# Fitting a nanobody to the helices and strands of YoeB

The nanobody covers a surface where helices lie beside β-strands, mixing hydrophobic side chains with charged and polar ones. That surface belongs to YoeB, a putative bacterial mRNA interferase.

Target sequence: MAYHLDFTDQAKEDISKHQKAGTKTVLKKMLSFFEEIIEHPYTGTGKPEPLKHNLSGLWSRRISKEHRLIYEVRDNIVYILSAYGHYL

Starting nanobody: QLQLVESGGGLVQAGGSMRLSCAASGFSDILYMGWHRQAPGKQRELVAKIYDGLEIYDDSVKGRFTISRDNTKNTVYLQMNSLKVEDTAVYYCAALAFRGTIMSLYWGQGTQVTVSS

Predicted structure:
């Protein structure tokens, strides 16, 4: 079952920051994550992991040492919450 | 209406060349365009994609295929050289695009490429 990605204003701003920075490895990883999440949100590259404690219900993928993709899967929609830094 | 239309497929002999085109219409915010292919009895697989000038190729086509994009026409091209029988497949254009806050993957109807020896 295919998922749809719904981006928060923060997440779209985070993507814009990466585009302005022009870091091709970061952009390539984010693109791969979006494609994978559309098809299988819980598996793939970037070490997808569920978050714990006060972040329970959220998922993380590693973009780089500095950056994580944070998202929440609800039914057939994946909410992309953040793509810059370690956490919101 | 959002639409991806492939053209340029057909029959070619091994070692030959072929160029595919895909025109996107109705899209206002395309993140990437690319090509996938599906051989008989196999799963659809990535061939090449282009995102903001970054070209990404499957290893099986690297050095033989070249992807390019004309952003003014929202058209992507796949130049296929040194074709092999193993390249025989239906080739699908793909676009990753926003509509408002929603990102989705869109597909064309496919064009057959047949490489004969």
């Amino acid at each position: 079952m295919a998922y749809h990605l719904d981006f928060t204003d923060q997440a779209k701003e985070d993507i814009s920051k990466h585009q302005k920075a022009g870091t091709k490895t970061v952009l390539k990883k984010m693109l791969s994550f979006f494609e994978e999440i559309i098809e299988h949100p819980y598996t793939g590259t970037g070490k997808p992991e569920p978050l714990k404690h006060n972040l329970s219900g959220l998922w993380s993928r590693r973009i780089s040492k500095e950056h994580r993709l944070i998202y929440e899967v609800r039914d057939n929609i994946v909410y992309i919450l953040s793509a810059y830094g370690h956490y919101l | 209406q959002l639409q991806l239309v492939e053209s340029g497929g057909g029959l070619v002999q091994a070692g030959g060349s072929m160029r595919l085109s895909c025109a996107a219409s109705g899209f206002s915010d395309i993140l990437y365009m690319g090509w996938h292919r599906q051989a008989p009895g196999k799963q659809r697989e990535l061939v090449a994609k282009i995102y903001d000038g970054l070209e990404i190729y499957d290893d099986s086509v690297k050095g033989r295929f070249t992807i390019s994009r004309d952003n003014t026409k929202n058209t992507v091209y796949l130049q296929m050289n040194s074709l092999k029988v193993e390249d025989t497949a239906v080739y699908y254009c793909a676009a990753l695009a926003f509509r408002g806050t929603i990102m989705s993957l869109y597909w064309g109807q496919g064009t057959q490429v047949t490489v004969s020896s």

Every structure and binding outcome here is computed, not measured. Each round mutates the template, meaning the best design so far. Residues are numbered sequentially along each chain, without an antibody numbering scheme.

## Round 1: F98L+M103I

In CDR3, F98 rests on the target's F7 and K12, while M103 pairs backbones with target L5 and touches L5, F7 and F34. What does F98L+M103I do?

It ranks far lower and yields no reliable binding pose, so the template stays. Either the lost ring or the added branching beside a paired backbone could be responsible.

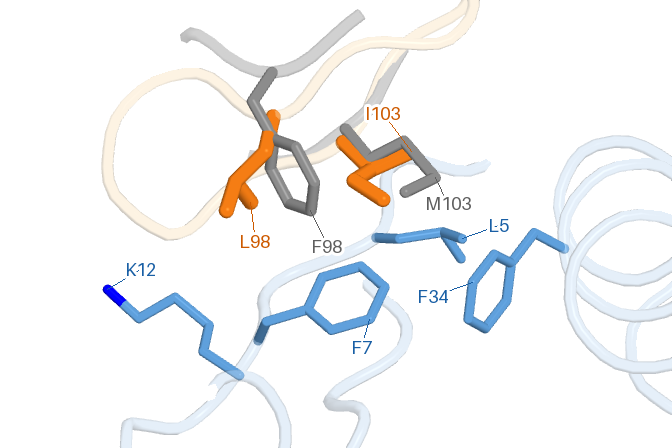
F98L+M103I near target L5, F7, K12 and F34, with old side chains gray, new ones orange and target residues blue. In every panel, a dashed line is a polar contact in that particular model; a bond that most other predictions lack is treated as absent in the text.

## Round 2: I102Y

The binder's I102 lies against target D6. How does I102Y, which puts an aromatic ring there, fare?

This mutation is expected to hurt badly and is dropped. The nanobody's placement becomes uncertain, leaving no contacts to explain why.

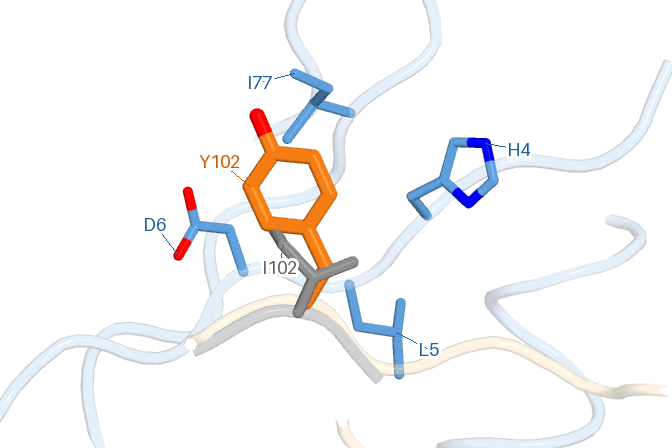
I102Y beside target H4, L5, D6 and I77.

## Round 3: I56E+F98T

I56 in CDR2 touches target K28, and F98 meets target F7 and K12. What if I56E+F98T makes both polar?

The pair ranks lower, without a dependable pose. Glutamate could attract the lysine, but any benefit may be outweighed by lost hydrophobic packing.

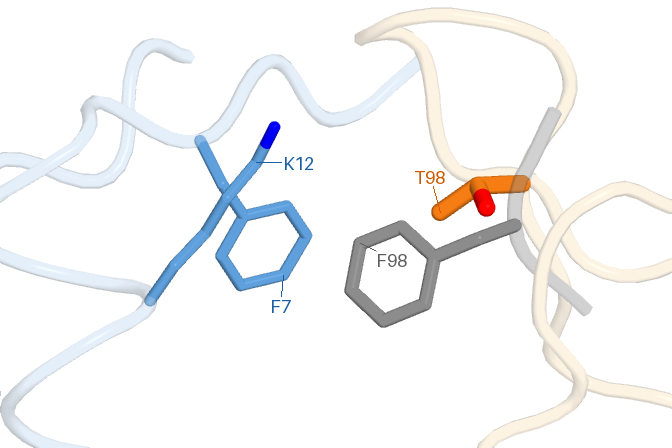
F98T beside target F7 and K12.

## Round 4: F98L

With F98L alone, can leucine replace the ring that contacts target F7 and K12?

Predicted binding is much weaker, and no clear pose emerges. All the replacements so far suggest that this spot needs phenylalanine's broad, flat surface.

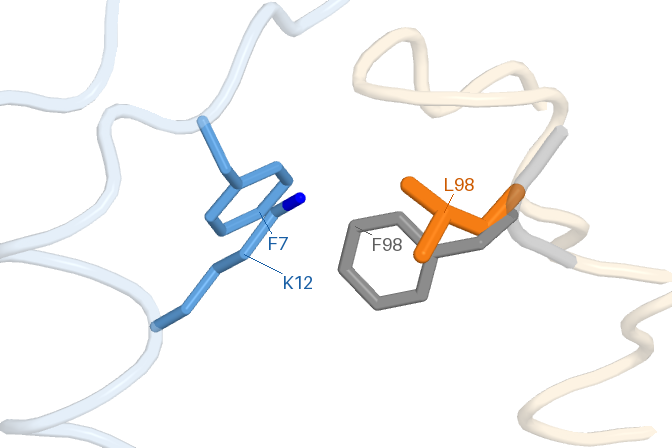
F98L beside target F7 and K12.

## Round 5: Y32V+I102Y

Y32 in CDR1 leans on the target's L31 and E35 and hydrogen-bonds to E35, while I102 touches target D6. Where does Y32V+I102Y rank?

It ranks far higher and becomes the template. V32 keeps the contact with target L31, and Y102 spreads across target H4, D6 and I77. The binder's L105 gains target I38 and E39, and its W107 hydrogen-bonds to E39, although some contacts with target K12 and L27 disappear.

Since I102Y alone ranks far lower, valine makes the difference in this background. Perhaps the smaller residue lets the nanobody settle where Y102 fits.

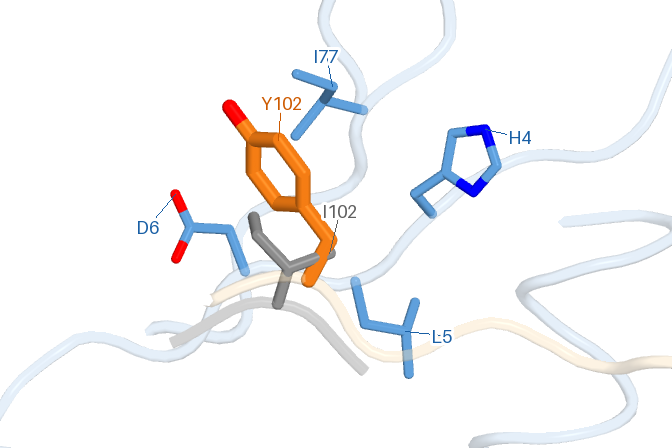
I102Y with target H4, L5, D6 and I77.

## Round 6: Y102N

Y102 now covers target H4, D6 and I77. Is the small amide of Y102N enough?

The variant is predicted to bind much more weakly and cannot be placed reliably. Asparagine probably lacks the reach to span those strand residues.

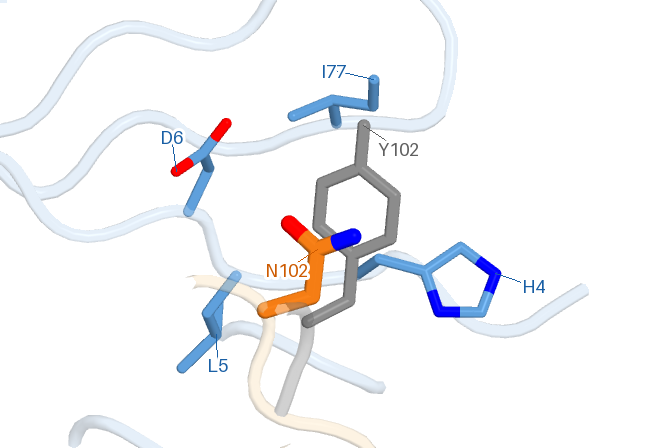
Y102N near target H4, L5, D6 and I77.

## Round 7: L96F+Y102R

The binder's L96 sits against target E35, and Y102 against target H4, D6 and I77. What comes of L96F+Y102R?

It ranks far lower, with no trustworthy pose. Arginine might pair with D6 yet replace the ring's packing poorly, or phenylalanine might crowd E35.

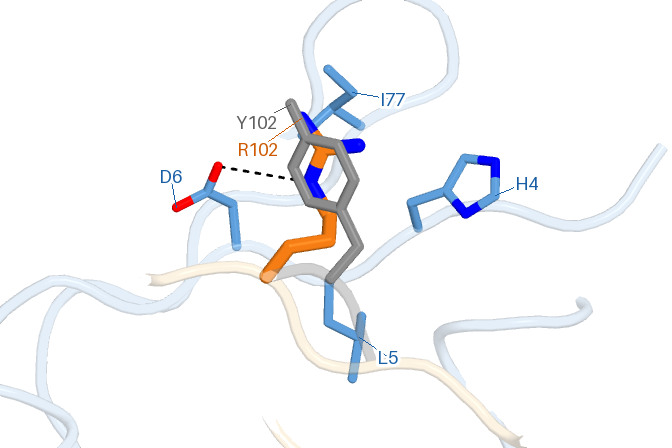
Y102R near target H4, L5, D6 and I77.

## Round 8: V32L+S104A

V32 touches target L31, and S104 hydrogen-bonds to target H4. How does the interface take V32L+S104A?

The mutations are expected to hurt greatly, and the pose is unresolved. Alanine cannot make serine's side-chain hydrogen bond and leucine adds bulk, so either may be to blame.

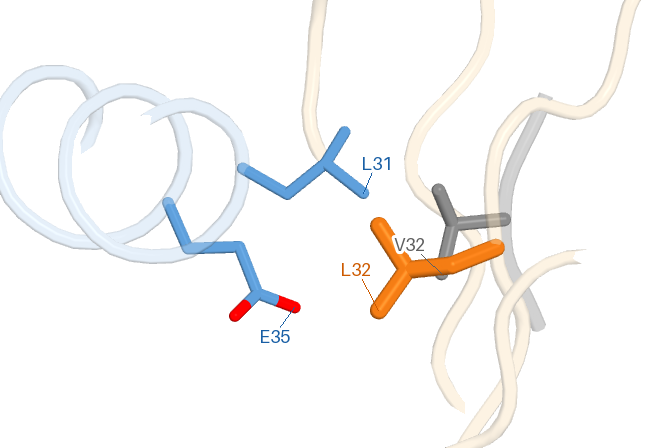
V32L beside target L31 and E35.

## Round 9: I56D+L105Y

I56 contacts target K28, while L105 nestles among target E35, I38 and E39. Does I56D+L105Y suit these helices?

This design ranks lower. D56 forms a salt bridge with K28, but Y105 retains only E35, and the binder's Y102 loses target H4 and I77. The bulkier residue may displace CDR3, costing more than the bridge returns.

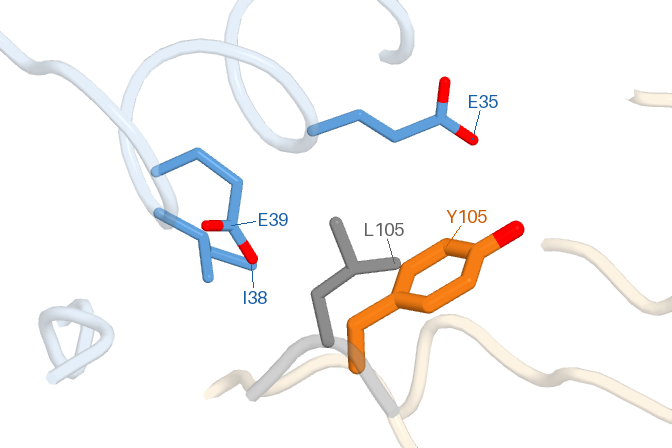
L105Y beside target E35, I38 and E39.

## Round 10: K49N+M103L

K49 in CDR2 makes a salt bridge with target E35, and M103 contacts target L5, F7 and F34. What is the effect of K49N+M103L?

The pair is predicted to bind more tightly and is carried forward. N49 hydrogen-bonds to E35, while L103 gives up F34 but keeps the backbone bond to L5 and the packing against L5 and F7. The binder's framework residue R44 gains a salt bridge with target E39. A better overall fit may explain the gain, though neither mutation can claim it alone.

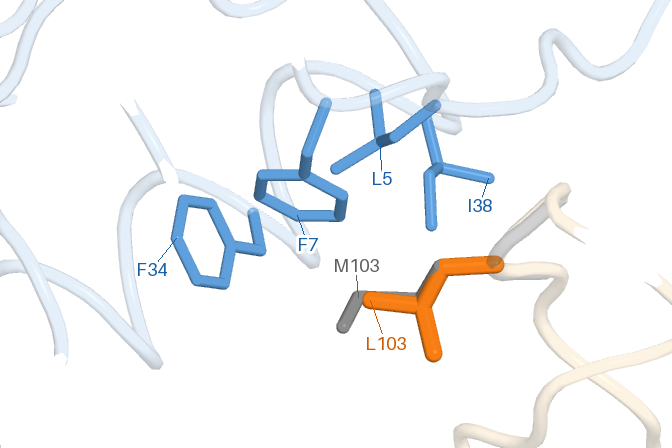
M103L among target L5, F7, F34 and I38.

## Round 11: L31F

The binder's L31 only grazes the target residue that is also called L31. What happens when L31F enlarges it?

The mutation is expected to help and joins the template. F31 reaches target F34, plausibly filling hydrophobic space. Binder H36, L46 and Y51 gain contacts with target E35, K28 and L27, respectively, while N49 loses its hydrogen bond.

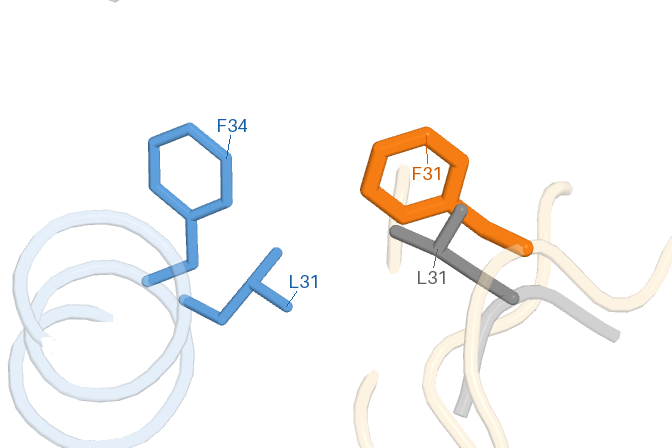
The binder's L31F beside target L31 and F34.

## Round 12: D52K+Y102I

D52 in CDR2 touches and hydrogen-bonds to target Q19, and Y102 spans target H4, D6 and I77. How does D52K+Y102I compare?

It ranks far below the template. K52 hardly meets Q19, and I102 falls short of I77. Loosening two separate parts of the interface probably accounts for the drop.

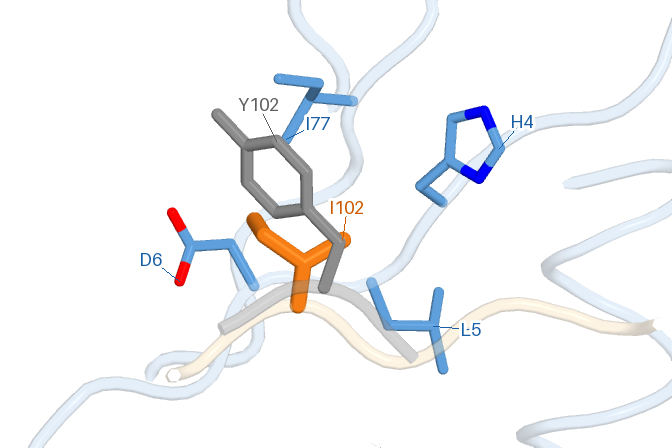
Y102I near target H4, L5, D6 and I77.

## Round 13: Y51F+Y102I

Y51 lies against target Q19, L27 and L31 and hydrogen-bonds to Q19, while Y102 covers target H4, D6 and I77. What if Y51F+Y102I replaces both tyrosines?

Much weaker binding is predicted. F51 preserves the packing but loses the hydrogen bond, and I102 again misses I77. The shared Y102I is a likely contributor here and in round 12, although neither round isolates it.

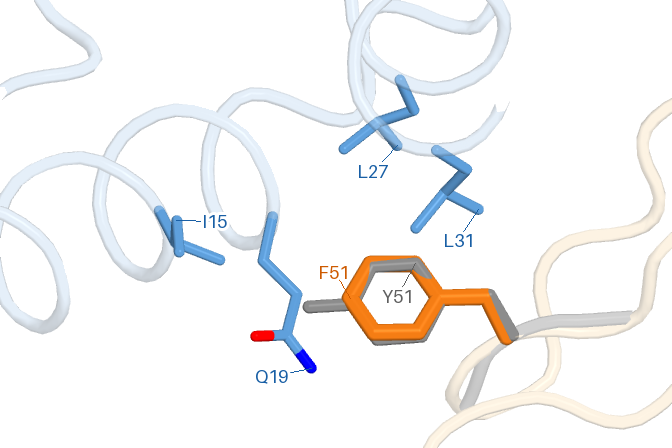
Y51F among target I15, Q19, L27 and L31.

## Round 14: L105E

L105 contacts target E35, I38 and E39. Does a charge, introduced by L105E, fit there?

The variant ranks far lower and lacks a convincing pose. The target's glutamates probably repel another acid, whereas leucine can lie against their carbon stems and I38.

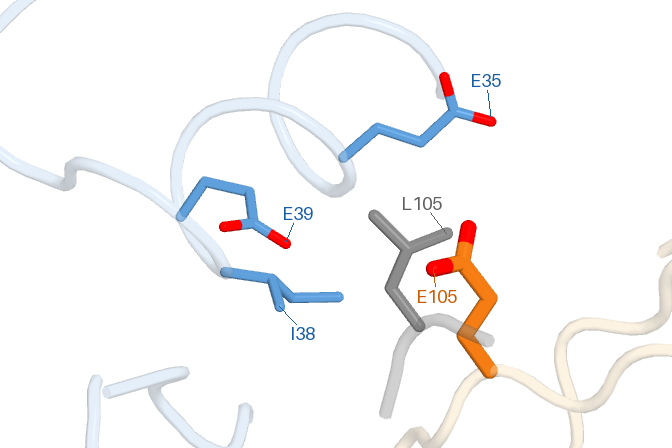
L105E beside target E35, I38 and E39.

## Round 15: N49K+D52E

N49 now just brushes target L31 and E35, and D52 hydrogen-bonds to target Q19. What do the longer side chains of N49K+D52E bring?

Together they are expected to hurt. K49 restores the salt bridge with E35, but E52 scarcely contacts Q19, and the binder loses some packing on target L27, K28 and L31. The extra length may disturb the fit.

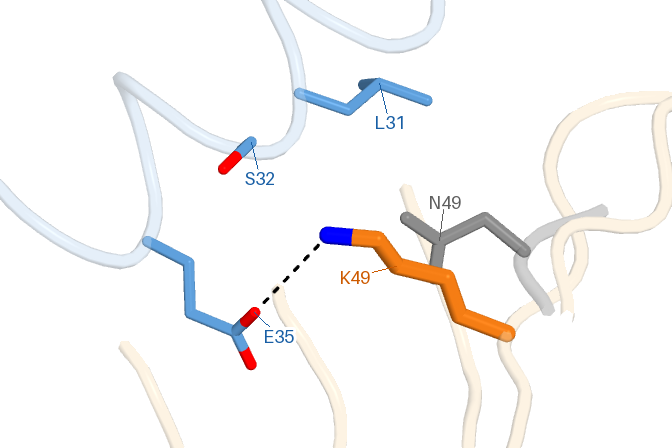
N49K near target L31, S32 and E35.

## Round 16: F31L+N49K

F31 rests on target F34, while N49 skims target L31 and E35. How does F31L+N49K, a return to the starting residues, perform?

It ranks lower. K49 again bridges to E35, but the binder's L31 misses F34, and its H36 and D52 lose hydrogen bonds to target E35 and Q19. The salt bridge apparently cannot offset these losses.

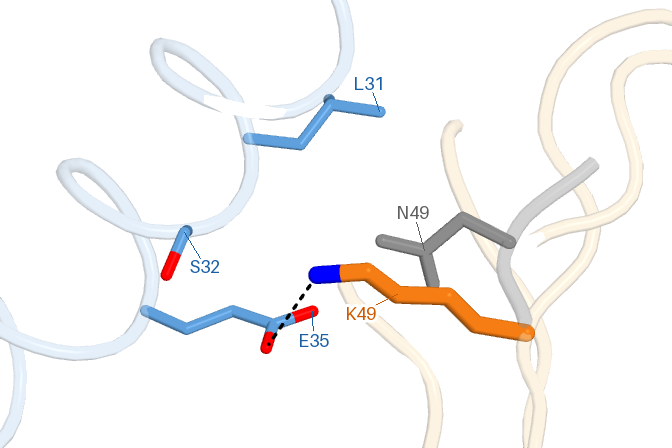
N49K with target L31, S32 and E35.

## Round 17: Y102V+L103W

Y102 lies over target H4, D6 and I77, and L103 bonds to the backbone of target L5 while touching L5 and F7. Can Y102V+L103W move the aromatic bulk along by one position?

The result is predicted to bind far more weakly, with no settled pose. Valine may be too short to reach I77, and tryptophan too large to permit the backbone pairing.

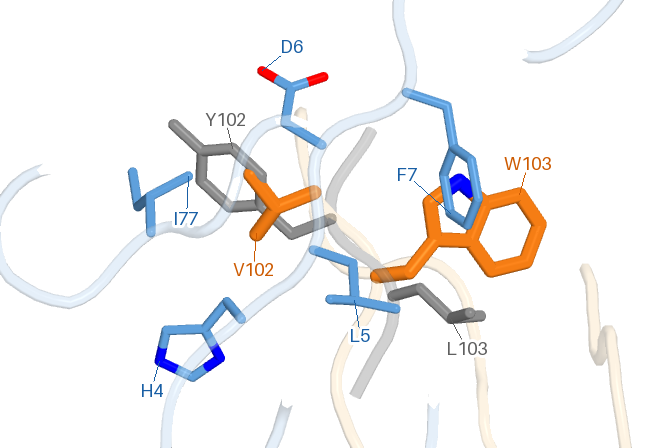
Y102V+L103W near target H4, L5, D6, F7 and I77.

## Round 18: L96Y+L105N

L96 and L105 both touch target E35, and L105 also reaches target I38 and E39. Does this acidic patch prefer the polar groups of L96Y+L105N?

The design ranks far lower, and its placement is unreliable. As in earlier rounds, leucine's nonpolar shape may matter more than possible hydrogen bonds.

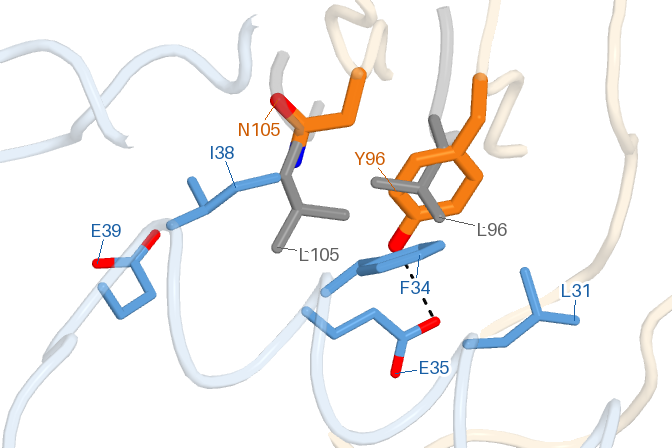
L96Y+L105N among target L31, F34, E35, I38 and E39.

## Round 19: F31M

The binder's F31 meets target F34. What follows when F31M swaps its ring for a flexible chain?

Predicted binding is essentially unchanged, and the template keeps F31. M31 makes only glancing contact with target L31 and F34, so the contacts do not explain the tie, but a ring seems optional.

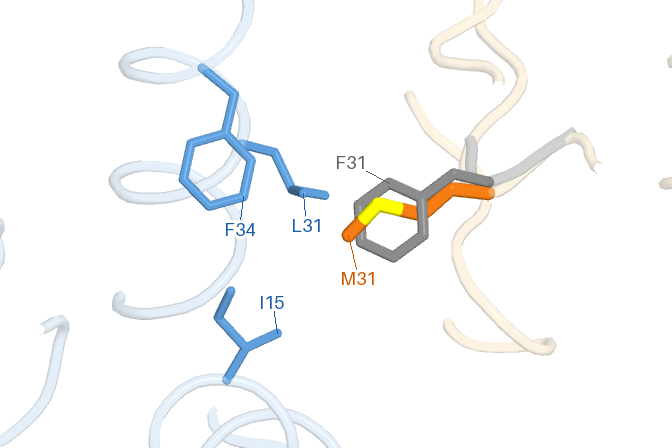
F31M near target I15, L31 and F34.

## What the target wants from a binder

The best design comes from round 11. It carries L31F+Y32V+K49N+I102Y+M103L, ranks far higher than the start and has a confidently predicted interface.

Final nanobody: QLQLVESGGGLVQAGGSMRLSCAASGFSDIFVMGWHRQAPGKQRELVANIYDGLEIYDDSVKGRFTISRDNTKNTVYLQMNSLKVEDTAVYYCAALAFRGTYLSLYWGQGTQVTVSS

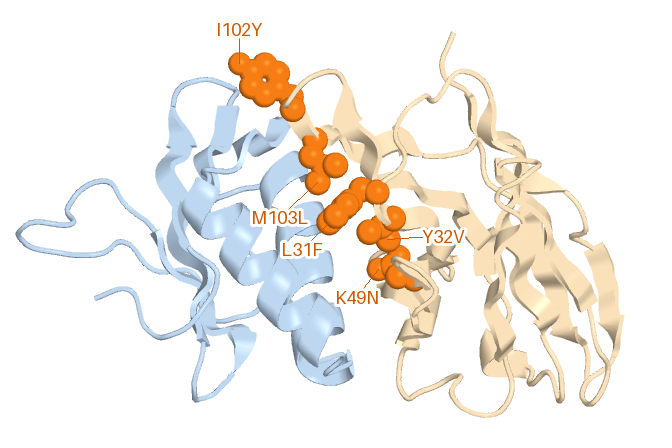
The final complex, with the target pale blue, the binder pale orange and side chains that differ from the start as orange spheres.

Along the target's strands, the predictions favor a CDR3 with phenylalanine at 98 against F7 and tyrosine at 102 across H4, D6 and I77. That tyrosine is favored only with the compact valine at binder position 32. Leucine at 103 pairs backbones with target L5, and serine at 104 hydrogen-bonds to target H4.

On the helices, they favor leucines at binder positions 96 and 105 around target E35, and phenylalanine or methionine at 31 near target F34. The binder's Y51 and D52 supply hydrogen bonds to target Q19, while its D58 and R44 form salt bridges with target K28 and E39.

The predictions argue against shrinking binder residues 98 or 102, placing an acid at 105, or accepting a salt bridge at 49 or 56 at the expense of packing elsewhere. Extra bulk at 32, 96 or 103 also looks unfavorable, although that evidence comes mostly from paired mutations.